# Fitting a two-helix minibinder to a plant autophagy protein

Our starting design is a 70-residue minibinder that lays two helices against an autophagy-related protein from the flowering plant group Pentapetalae.

Target sequence: MAKSSFKLEHPLEKRQGEVARIRSKYPDRIPVIIEKSEKSMVPDIDKNKYLVAADSSVGQFVFVIRKRIKLSAEEAIFVFVNNTLPPTAALMSAIYEENKDEDGFLYMTYSGENTFGSLIQP

Starting binder: GEEEEERRRILRRLRLELAMLETMIEQLEMALQYEEDPEVRRRLERKLARVQRRYAEVQEEFRREAAKMQ

Structure prediction before any mutation:
């Protein structure tokens, strides 16, 4: 399984300390690390670390991510947690509690349409 | 048996395809809410129609495979 660049660049103790500070200062925010899937041909995102309101939906977060990637209007972006595509209507707080890492961050990946085979080939 | 395990793998794959196609539909519909350029809107509408057709095809395949579980 490919490892997170953020995890490779930052030791566990530092990541845990950062989450502790975030949760202390912003207790109603979810600390998220989003990274591009290595298989995806979509553009790189310019910011990988997000504080997300706990009452946001997955769809609302995906909309935020989409704005930071230069995609044409007709191209879809898929955001995964633990290799699972979460429901658009799911609350980010629920996703966090079920999937947070041992360091306290929620790790997600994004991919374009052609990463998972031919969904709508002509 | 092994055949039942293979069918469960097929159903999981089809369920993932359905979820991804649903996501595509949602994003295309959102884009259509905000897009004003007629040429871009036409591209979005054509793609939405294609994705909706594929969704129906995969739904039918899922139903056929699920029926074999009984």
């Amino acid at each position: 399984m490919a490892k997170s660049s953020f995890k490779l660049e930052h030791p566990l103790e530092k990541r845990q300390g950062e989450v502790a500070r975030i949760r202390s200062k912003y207790p109603d925010r979810i600390p998220v690390i989003i990274e591009k899937s290595e298989k995806s041909m979509v553009p790189d995102i310019d910011k990988n670390k997000y504080l997300v309101a706990a009452d946001s939906s997955v769809g609302q977060f995906v909309f935020v991510i989409r704005k930071r990637i230069k995609l044409s209007a007709e191209e879809a972006i898929f955001v995964f947690v633990n290799n699972t595509l979460p429901p658009t209507a799911a609350l980010m707080s629920a996703i966090y509690e079920e999937n947070k890492d041992e360091d306290g961050f929620l790790y997600m990946t994004y991919s374009g349409e052609n990463t998972f085979g031919s969904l709508i080939q002509p | 048996g092994e055949e039942e395990e293979e069918r469960r793998r097929i159903l999981r794959r089809l369920r993932l395809e359905l979820a991804m196609l649903e996501t595509m539909i949602e994003q295309l519909e959102m884009a259509l809410q905000y897009e004003e350029d007629p040429e871009v809107r036409r591209r979005l509408e054509r793609k939405l129609a294609r994705v909706q057709r594929r969704y129906a095809e995969v739904q039918e395949e899922f139903r056929r495979e699920a029926a074999k579980m009984q």

On the binder's helix 1, Met20, Thr23 and Met24 gather around the target's Phe78, Glu17 rests on its Leu119, and Glu26 and Gln27 supply hydrogen bonds. On helix 2, Arg43 and Lys47 form salt bridges with target Glu74 and Glu113, while Val51 and Arg54 lean on target Ile120.

Nothing here is measured: the structures are computed, and each outcome is inferred from the modelled interface. Every variant is built on, and compared with, the current lead, the best design so far. Mutations always refer to the binder.

## The middle of helix 1 and its neighbours

Problem: What does p.Glu17Leu + p.Met24Arg do to the starting design?

Solution: It is predicted to impair binding severely. Leu17 shifts from target Leu119 to Phe116. Arg24 gains a salt bridge with target Glu113 and a hydrogen bond to the Glu74 backbone, but gives up methionine's packing on Phe78 and Ile120. Polar bonds may be poor compensation for that hydrophobic contact.

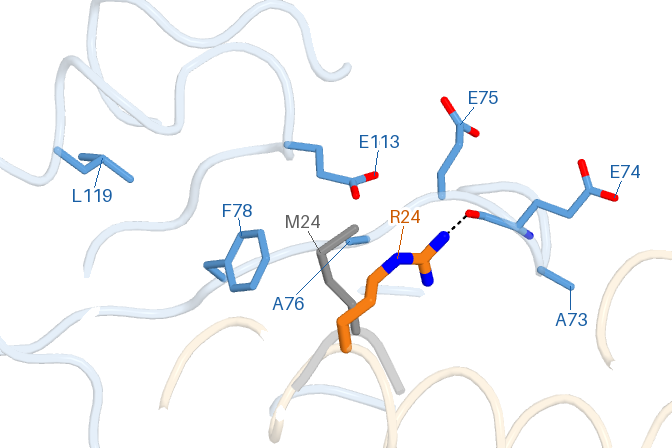
p.Met24Arg near target Glu74, Phe78 and Glu113, with the old side chain gray, the new one orange and target residues blue. Each close-up shows one of several predicted models, with close polar atoms joined by dashes; the description keeps to bonds found in a majority of the models.

Problem: How does p.Met24His + p.Val51Leu fare?

Solution: Predicted binding is reduced. His24 hydrogen-bonds to target Glu113 and the Glu74 backbone, yet also lets go of Phe78 and Ile120. On helix 2, Leu51 loses valine's contact with Ile120, so either mutation could be responsible.

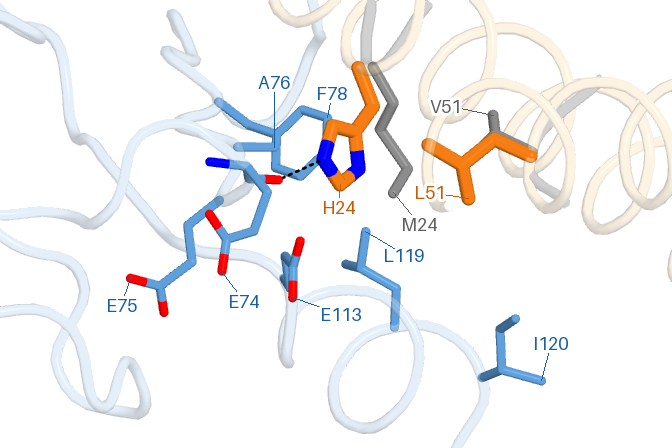
p.Met24His + p.Val51Leu with target Glu74, Phe78, Glu113 and Ile120.

Problem: What happens with p.Leu28Phe + p.Leu44Val, one mutation on each helix?

Solution: This variant is predicted to bind more tightly and becomes the current lead. Leu28 touched only Glu74 of the target, whereas Phe28 spreads across Glu74, Glu75 and Ala76. Val44 keeps leucine's contacts with target Ala73 and Glu74. Broader coverage of this loop may help, though the credit belongs to the pair.

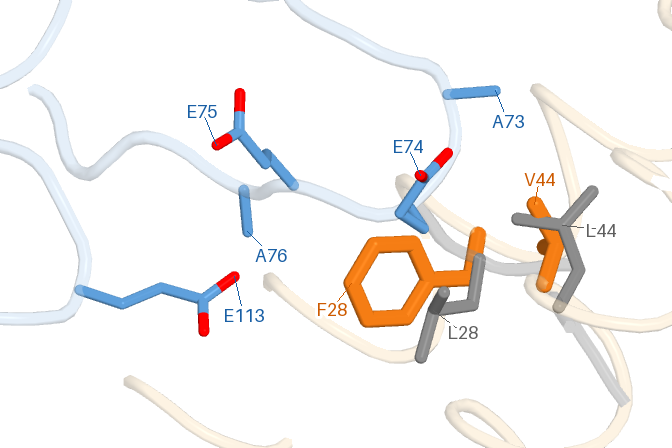
p.Leu28Phe + p.Leu44Val beside the target loop from Ala73 to Ala76.

Problem: What follows from the acidic pair p.Glu17Asp + p.Met24Glu?

Solution: Affinity is expected to fall sharply. The shorter Asp17 no longer reaches target Leu119. Glu24 touches target Phe78 and Ile120 but loses Ala76 and Glu113. A carboxylate among hydrophobic groups, close to another acid, is plausibly costly.

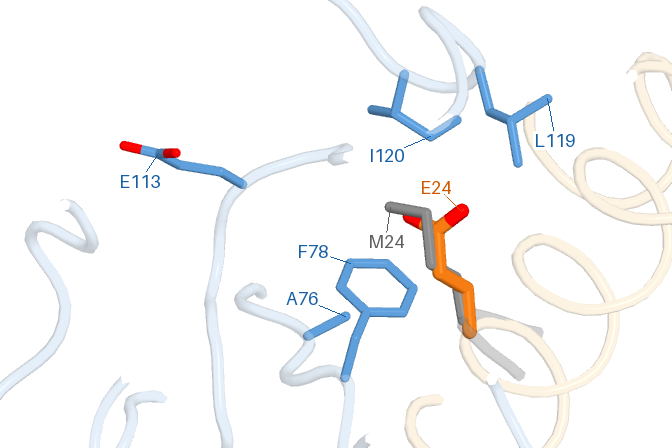
p.Met24Glu among target Ala76, Phe78, Glu113 and Ile120.

Problem: How does helix 1 respond to p.Glu17Pro + p.Phe28Trp?

Solution: The pair is predicted to be harmful. Trp28 keeps phenylalanine's loop contacts and adds hydrogen bonds to the backbone of target Ala73 and Glu74. Pro17 loses target Leu119 and, lacking a backbone NH, may disturb the helix. Tryptophan's own effect remains unresolved.

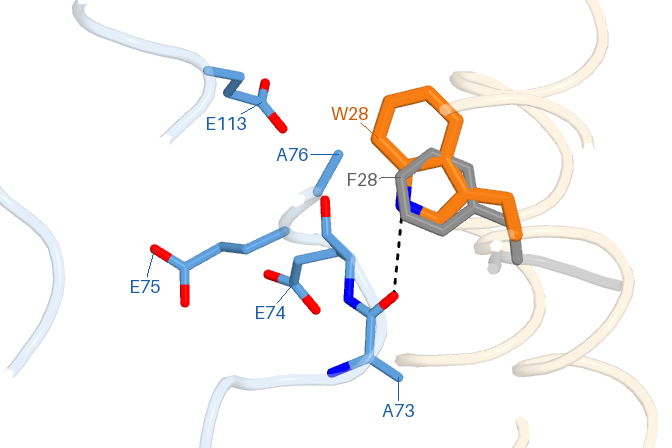
p.Phe28Trp against target Ala73, Glu74, Glu75 and Ala76.

## Between the target's Glu74 and Leu119 loops

Problem: Does p.Leu21Phe + p.Arg43Gln change anything?

Solution: Predicted binding is essentially unchanged, and the current lead stays. Leu21 only grazed target Ile120, while Phe21 settles against both Leu119 and Ile120. Neutral Gln43 gives up the salt bridge to target Glu74. A gain may offset a loss, or neither may matter much.

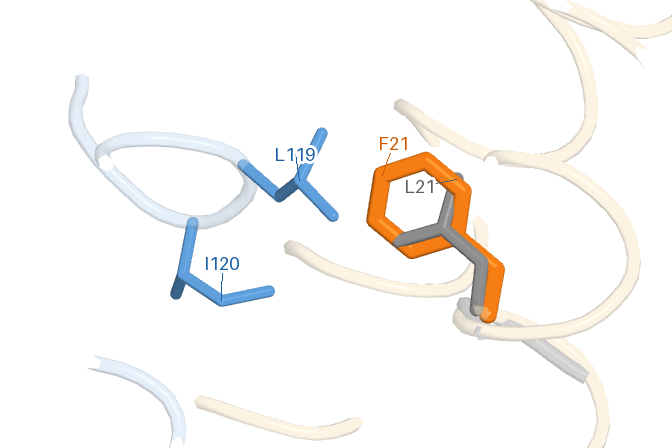
p.Leu21Phe next to target Leu119 and Ile120.

Problem: What comes of p.Met20Leu + p.Phe28Asn?

Solution: The combination is predicted to be harmless, though no advance. Leu20 keeps target Phe78 and Phe116, trading Leu85 and Leu119 for Ile120. Asn28 covers less of the loop than phenylalanine but hydrogen-bonds to the target's Glu74 backbone. Neither mutation is kept.

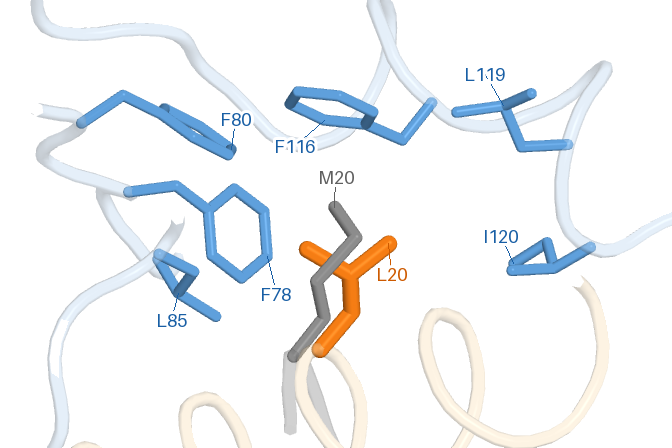
p.Met20Leu with target Phe78, Leu85, Phe116, Leu119 and Ile120.

Problem: And what about p.Glu17Ala + p.Met20Leu?

Solution: This pair is expected to enhance affinity, and both mutations join the current lead. Leu20 again touches target Phe78, Phe116 and Ile120. Ala17 keeps the contact with target Leu119, which binder Arg13 and Leu16 now reach too. Replacing a charged side chain with small, helix-friendly alanine may let the helix sit closer, but neither mutation is tested alone.

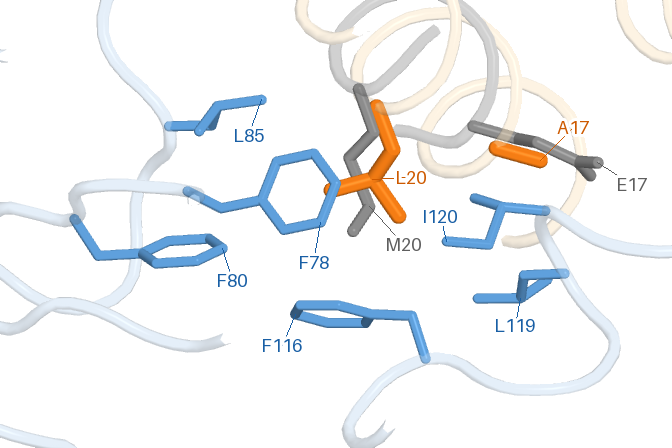
p.Glu17Ala + p.Met20Leu near target Phe78, Phe116, Leu119 and Ile120.

## Helix 2 and the rim of the interface

Problem: What is the effect of p.Arg13Met + p.Val44Lys?

Solution: Predicted binding holds steady. Met13 rests on target Leu119 as arginine did, suggesting that this contact needs no charge. Lys44 keeps target Ala73 but loses valine's contact with Glu74, forming no salt bridge despite its opposite charge.

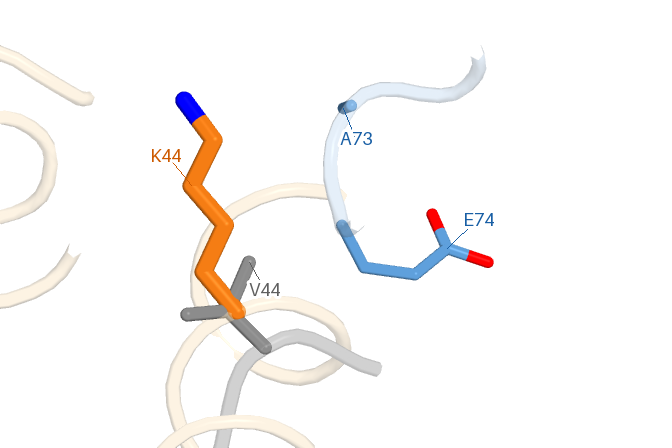
p.Val44Lys beside target Ala73 and Glu74.

Problem: Where does p.Leu16Phe + p.Lys47Arg leave the design?

Solution: It is predicted to bind about as well as the current lead. Phe16 extends beyond target Leu119 to Phe80 and Phe116, with no evident reward. Arg47 reproduces lysine's salt bridge to target Glu113 and its hydrogen bond to the Glu74 backbone.

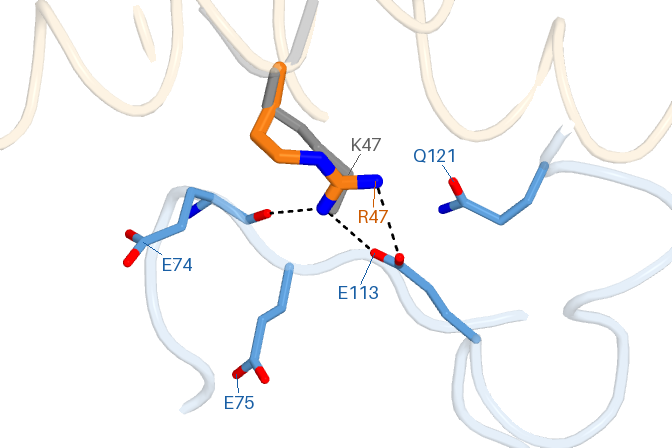
p.Lys47Arg with target Glu74, Glu75 and Glu113.

Problem: How does p.Ala19Leu + p.Arg54Glu play out?

Solution: This variant is predicted to bind more weakly. Leu19, like alanine, only brushes target Leu85. Arg54 hydrogen-bonded to the target's Ser118 backbone and lay along Ile120, Gln121 and Pro122, whereas Glu54 hardly meets this tail. The lost packing is the likelier cause, since the hydrogen bond also vanishes in the two preceding variants without a predicted cost.

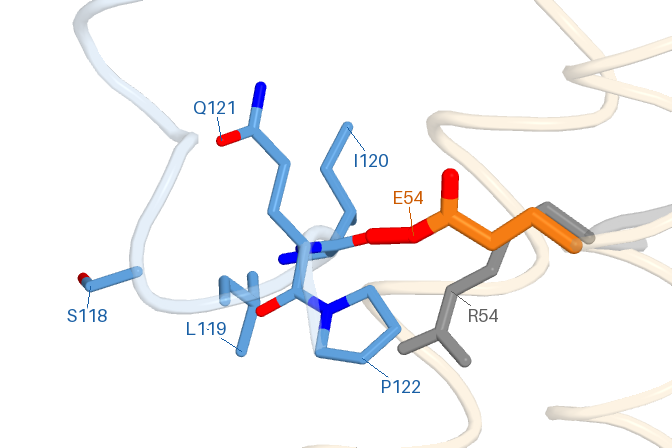
p.Arg54Glu along the target's tail, Ser118 to Pro122.

Problem: What does p.Phe28Ala + p.Asp37Ser do?

Solution: Predicted binding stays about the same. Ala28 loses phenylalanine's contacts with target Glu74, Glu75 and Ala76, while position 37, in the binder's loop, makes no lasting contact either way. Binder Tyr34 and Glu35 pick up target Phe63 and Ala73, perhaps compensating. The ring appears dispensable here, a caution against crediting it alone for the earlier gain.

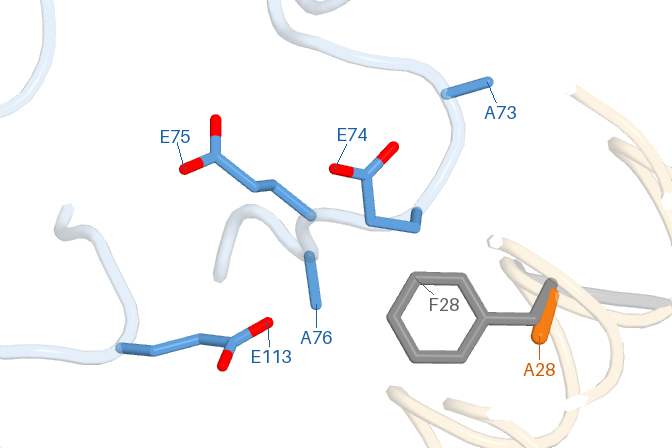
p.Phe28Ala facing target Glu74, Glu75 and Ala76.

Problem: What results from p.Glu3Thr + p.Arg53Ala, on helices 1 and 2 respectively?

Solution: Removing these charges is predicted to be harmless. Neither position has a steady contact with the target before or after, which fits the lack of effect. The current lead stands.

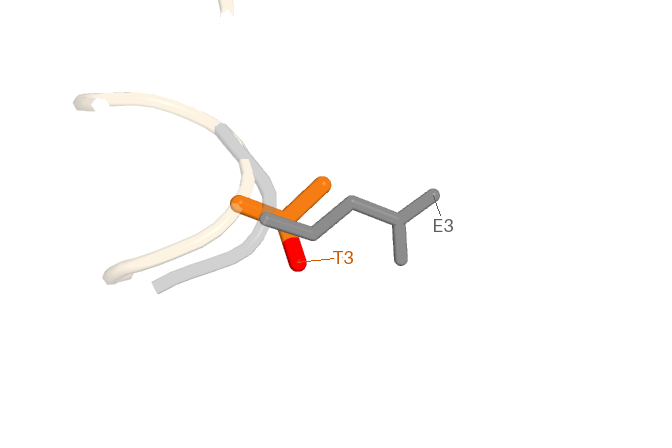
p.Glu3Thr, with no target residue close enough to be drawn.

## Around the target's Phe78 and Glu113

Problem: How does the interface take p.Ala19Leu + p.Met24Phe?

Solution: Predicted binding is greatly reduced. Leu19 now rests against target Leu85, and Phe24 retains methionine's partners, target Ala76, Phe78, Glu113 and Ile120. The contacts do not explain so large a drop. A rigid ring may fit poorly where a flexible chain lay, though Leu19 could contribute.

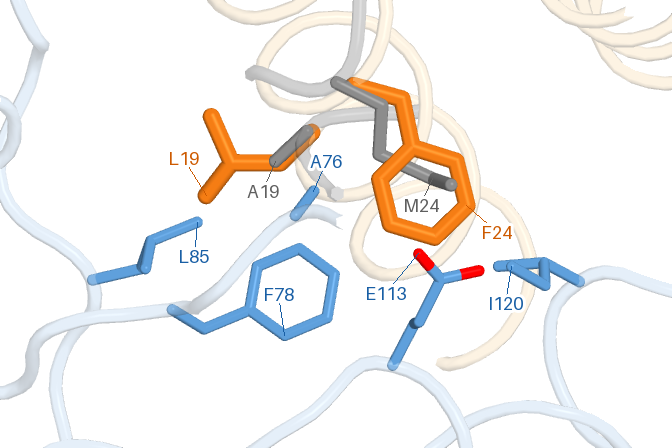
p.Ala19Leu + p.Met24Phe with target Ala76, Phe78, Leu85, Glu113 and Ile120.

Problem: What happens with p.Phe28Tyr + p.Lys47Arg?

Solution: Together they are predicted to impair binding. Tyr28 hydrogen-bonds to target Glu113 and the Glu74 backbone but leaves Glu75 and Ala76. Arg47 keeps its polar bonds while losing packing on Glu74. Since Arg47 was tolerated earlier and position 28 can do without its loop contacts, the two may be crowding each other around Glu113.

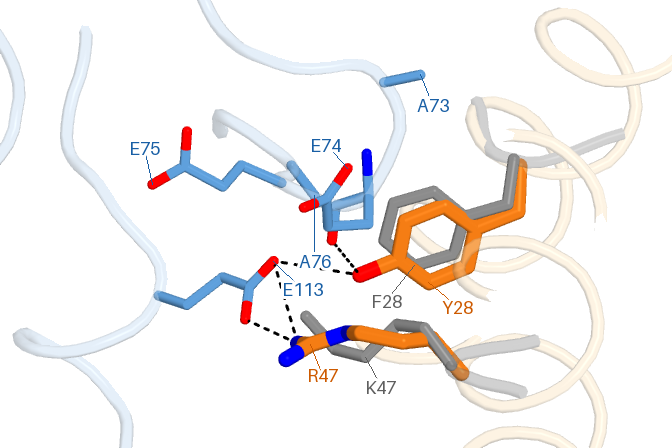
p.Phe28Tyr + p.Lys47Arg near target Glu74, Glu75, Ala76 and Glu113.

Problem: What is the outcome of p.Leu20Met + p.Met24Trp?

Solution: A large loss of affinity is expected. Met20 recovers its original contacts, and Trp24 adds target Leu119 to methionine's partners. Meanwhile, binder Arg13 and Leu16 lose Leu119, and Phe28 loses target Ala76. Met20 served in earlier leads, so suspicion falls on the bulky indole, which may prop the helix away.

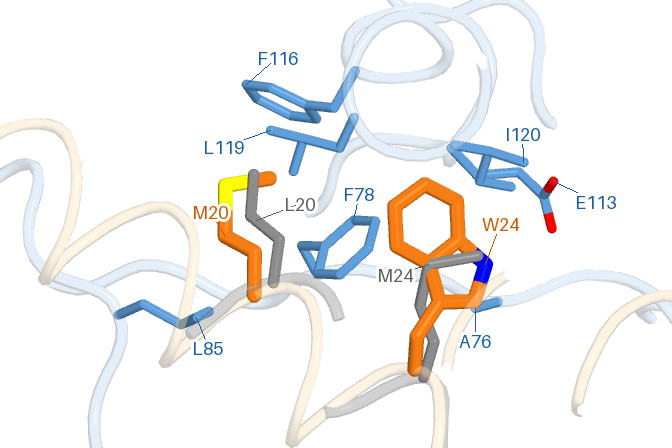
p.Leu20Met + p.Met24Trp among target Ala76, Phe78, Phe116, Leu119 and Ile120.

Problem: How do the aromatics of p.Leu20Tyr + p.Thr23Trp perform?

Solution: They are predicted to weaken binding. Tyr20 trades target Ile120 for Phe80, Leu85 and Leu119. Where Thr23 touched only target Phe78, Trp23 also reaches residues including Val58, Val62 and Thr88, and hydrogen-bonds to the Ile77 backbone. The extra contacts leave the result unexplained, although binder Arg54 does lose some hold on the target's tail.

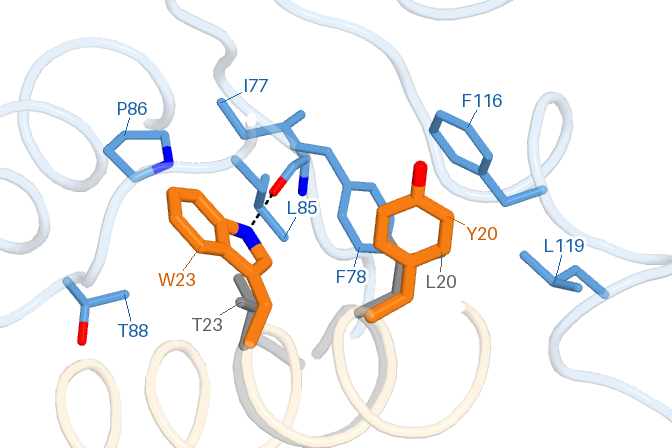
p.Leu20Tyr + p.Thr23Trp with target Ile77, Phe78, Leu85, Thr88 and Phe116.

Problem: What does p.Leu20Gln + p.Arg43Ile bring?

Solution: It is predicted to be very harmful. Gln20 touches target Phe78 and Leu119 but abandons Phe116 and Ile120, and binder residues 13, 16 and 17 all lose Leu119. Ile43 still touches target Glu74, without the salt bridge. That bridge was lost before at no net predicted cost, which points to the polar amide in a hydrophobic site.

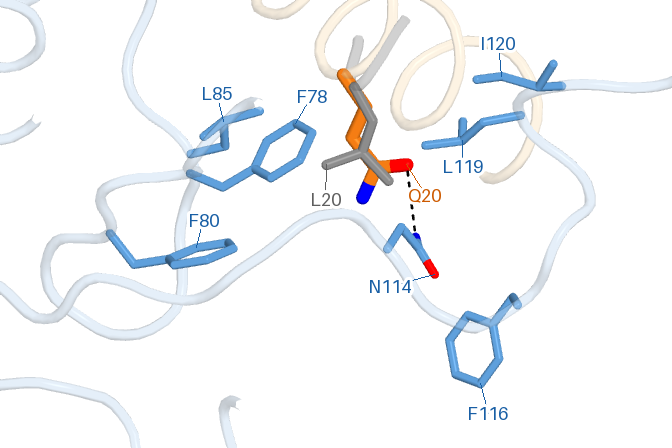
p.Leu20Gln near target Phe78, Phe116, Leu119 and Ile120.

Problem: How does p.Ala19Phe + p.Met24Ile compare with the current lead?

Solution: Predicted affinity falls. Phe19 reaches further than alanine, onto target Leu85 and Pro87. Ile24 keeps target Ala76, Phe78 and Glu113 but loses Ile120, as does binder Arg54. The shorter, branched side chain may be unable to span the site, though Phe19's share is unknown.

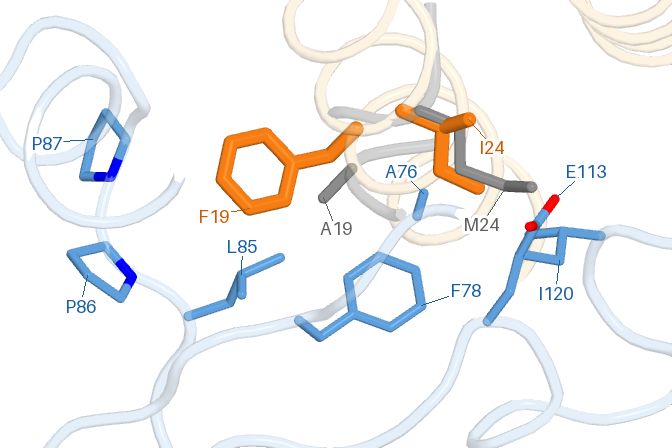
p.Ala19Phe + p.Met24Ile with target Phe78, Leu85, Pro87 and Ile120.

## The whole interface

The best design carries p.Glu17Ala + p.Met20Leu + p.Leu28Phe + p.Leu44Val. It is predicted to bind more tightly than the start, and its interface is modelled with confidence.

Final binder: GEEEEERRRILRRLRLALALLETMIEQFEMALQYEEDPEVRRRVERKLARVQRRYAEVQEEFRREAAKMQ

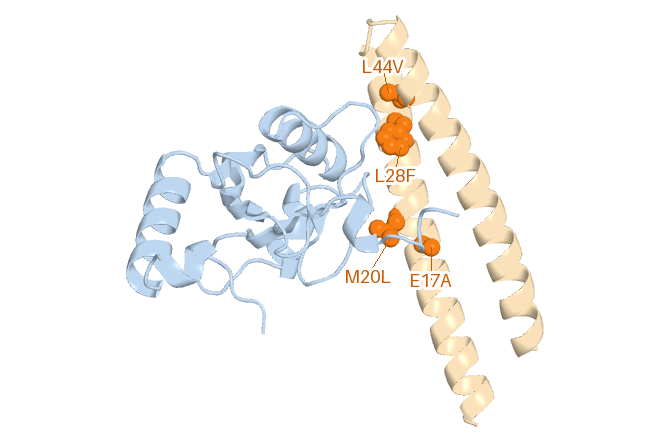
The final complex, with the target pale blue, the binder pale orange and side chains that differ from the start as orange spheres.

Above all, the predictions favor flexible or aliphatic hydrophobic side chains around the target's Phe78, Phe116 and Ile120. Binder position 24 does best with methionine: every variant with a charged, aromatic or branched replacement is predicted to bind more weakly, although each carries a second mutation. Position 20 suits leucine or methionine, while variants with glutamine or tyrosine lose ground.

Around that core, the models favor alanine at binder position 17 against target Leu119, and arginine at 54 along the target's tail. A positive side chain at 47 pairs with target Glu113, and Gln27 hydrogen-bonds to target Arg66 and Ile77, though neither role is directly tested. Phe28 with Val44 is predicted to be helpful beside the target's Glu74 loop, yet that edge tolerates smaller or more polar residues.

The predictions argue against proline within helix 1, an acid at 54, and added bulk or charge in the core. Larger residues at 19 and 23 appear only in variants predicted to be weaker. On this target, the models favor a well-fitted hydrophobic centre over extra contacts or hydrogen bonds.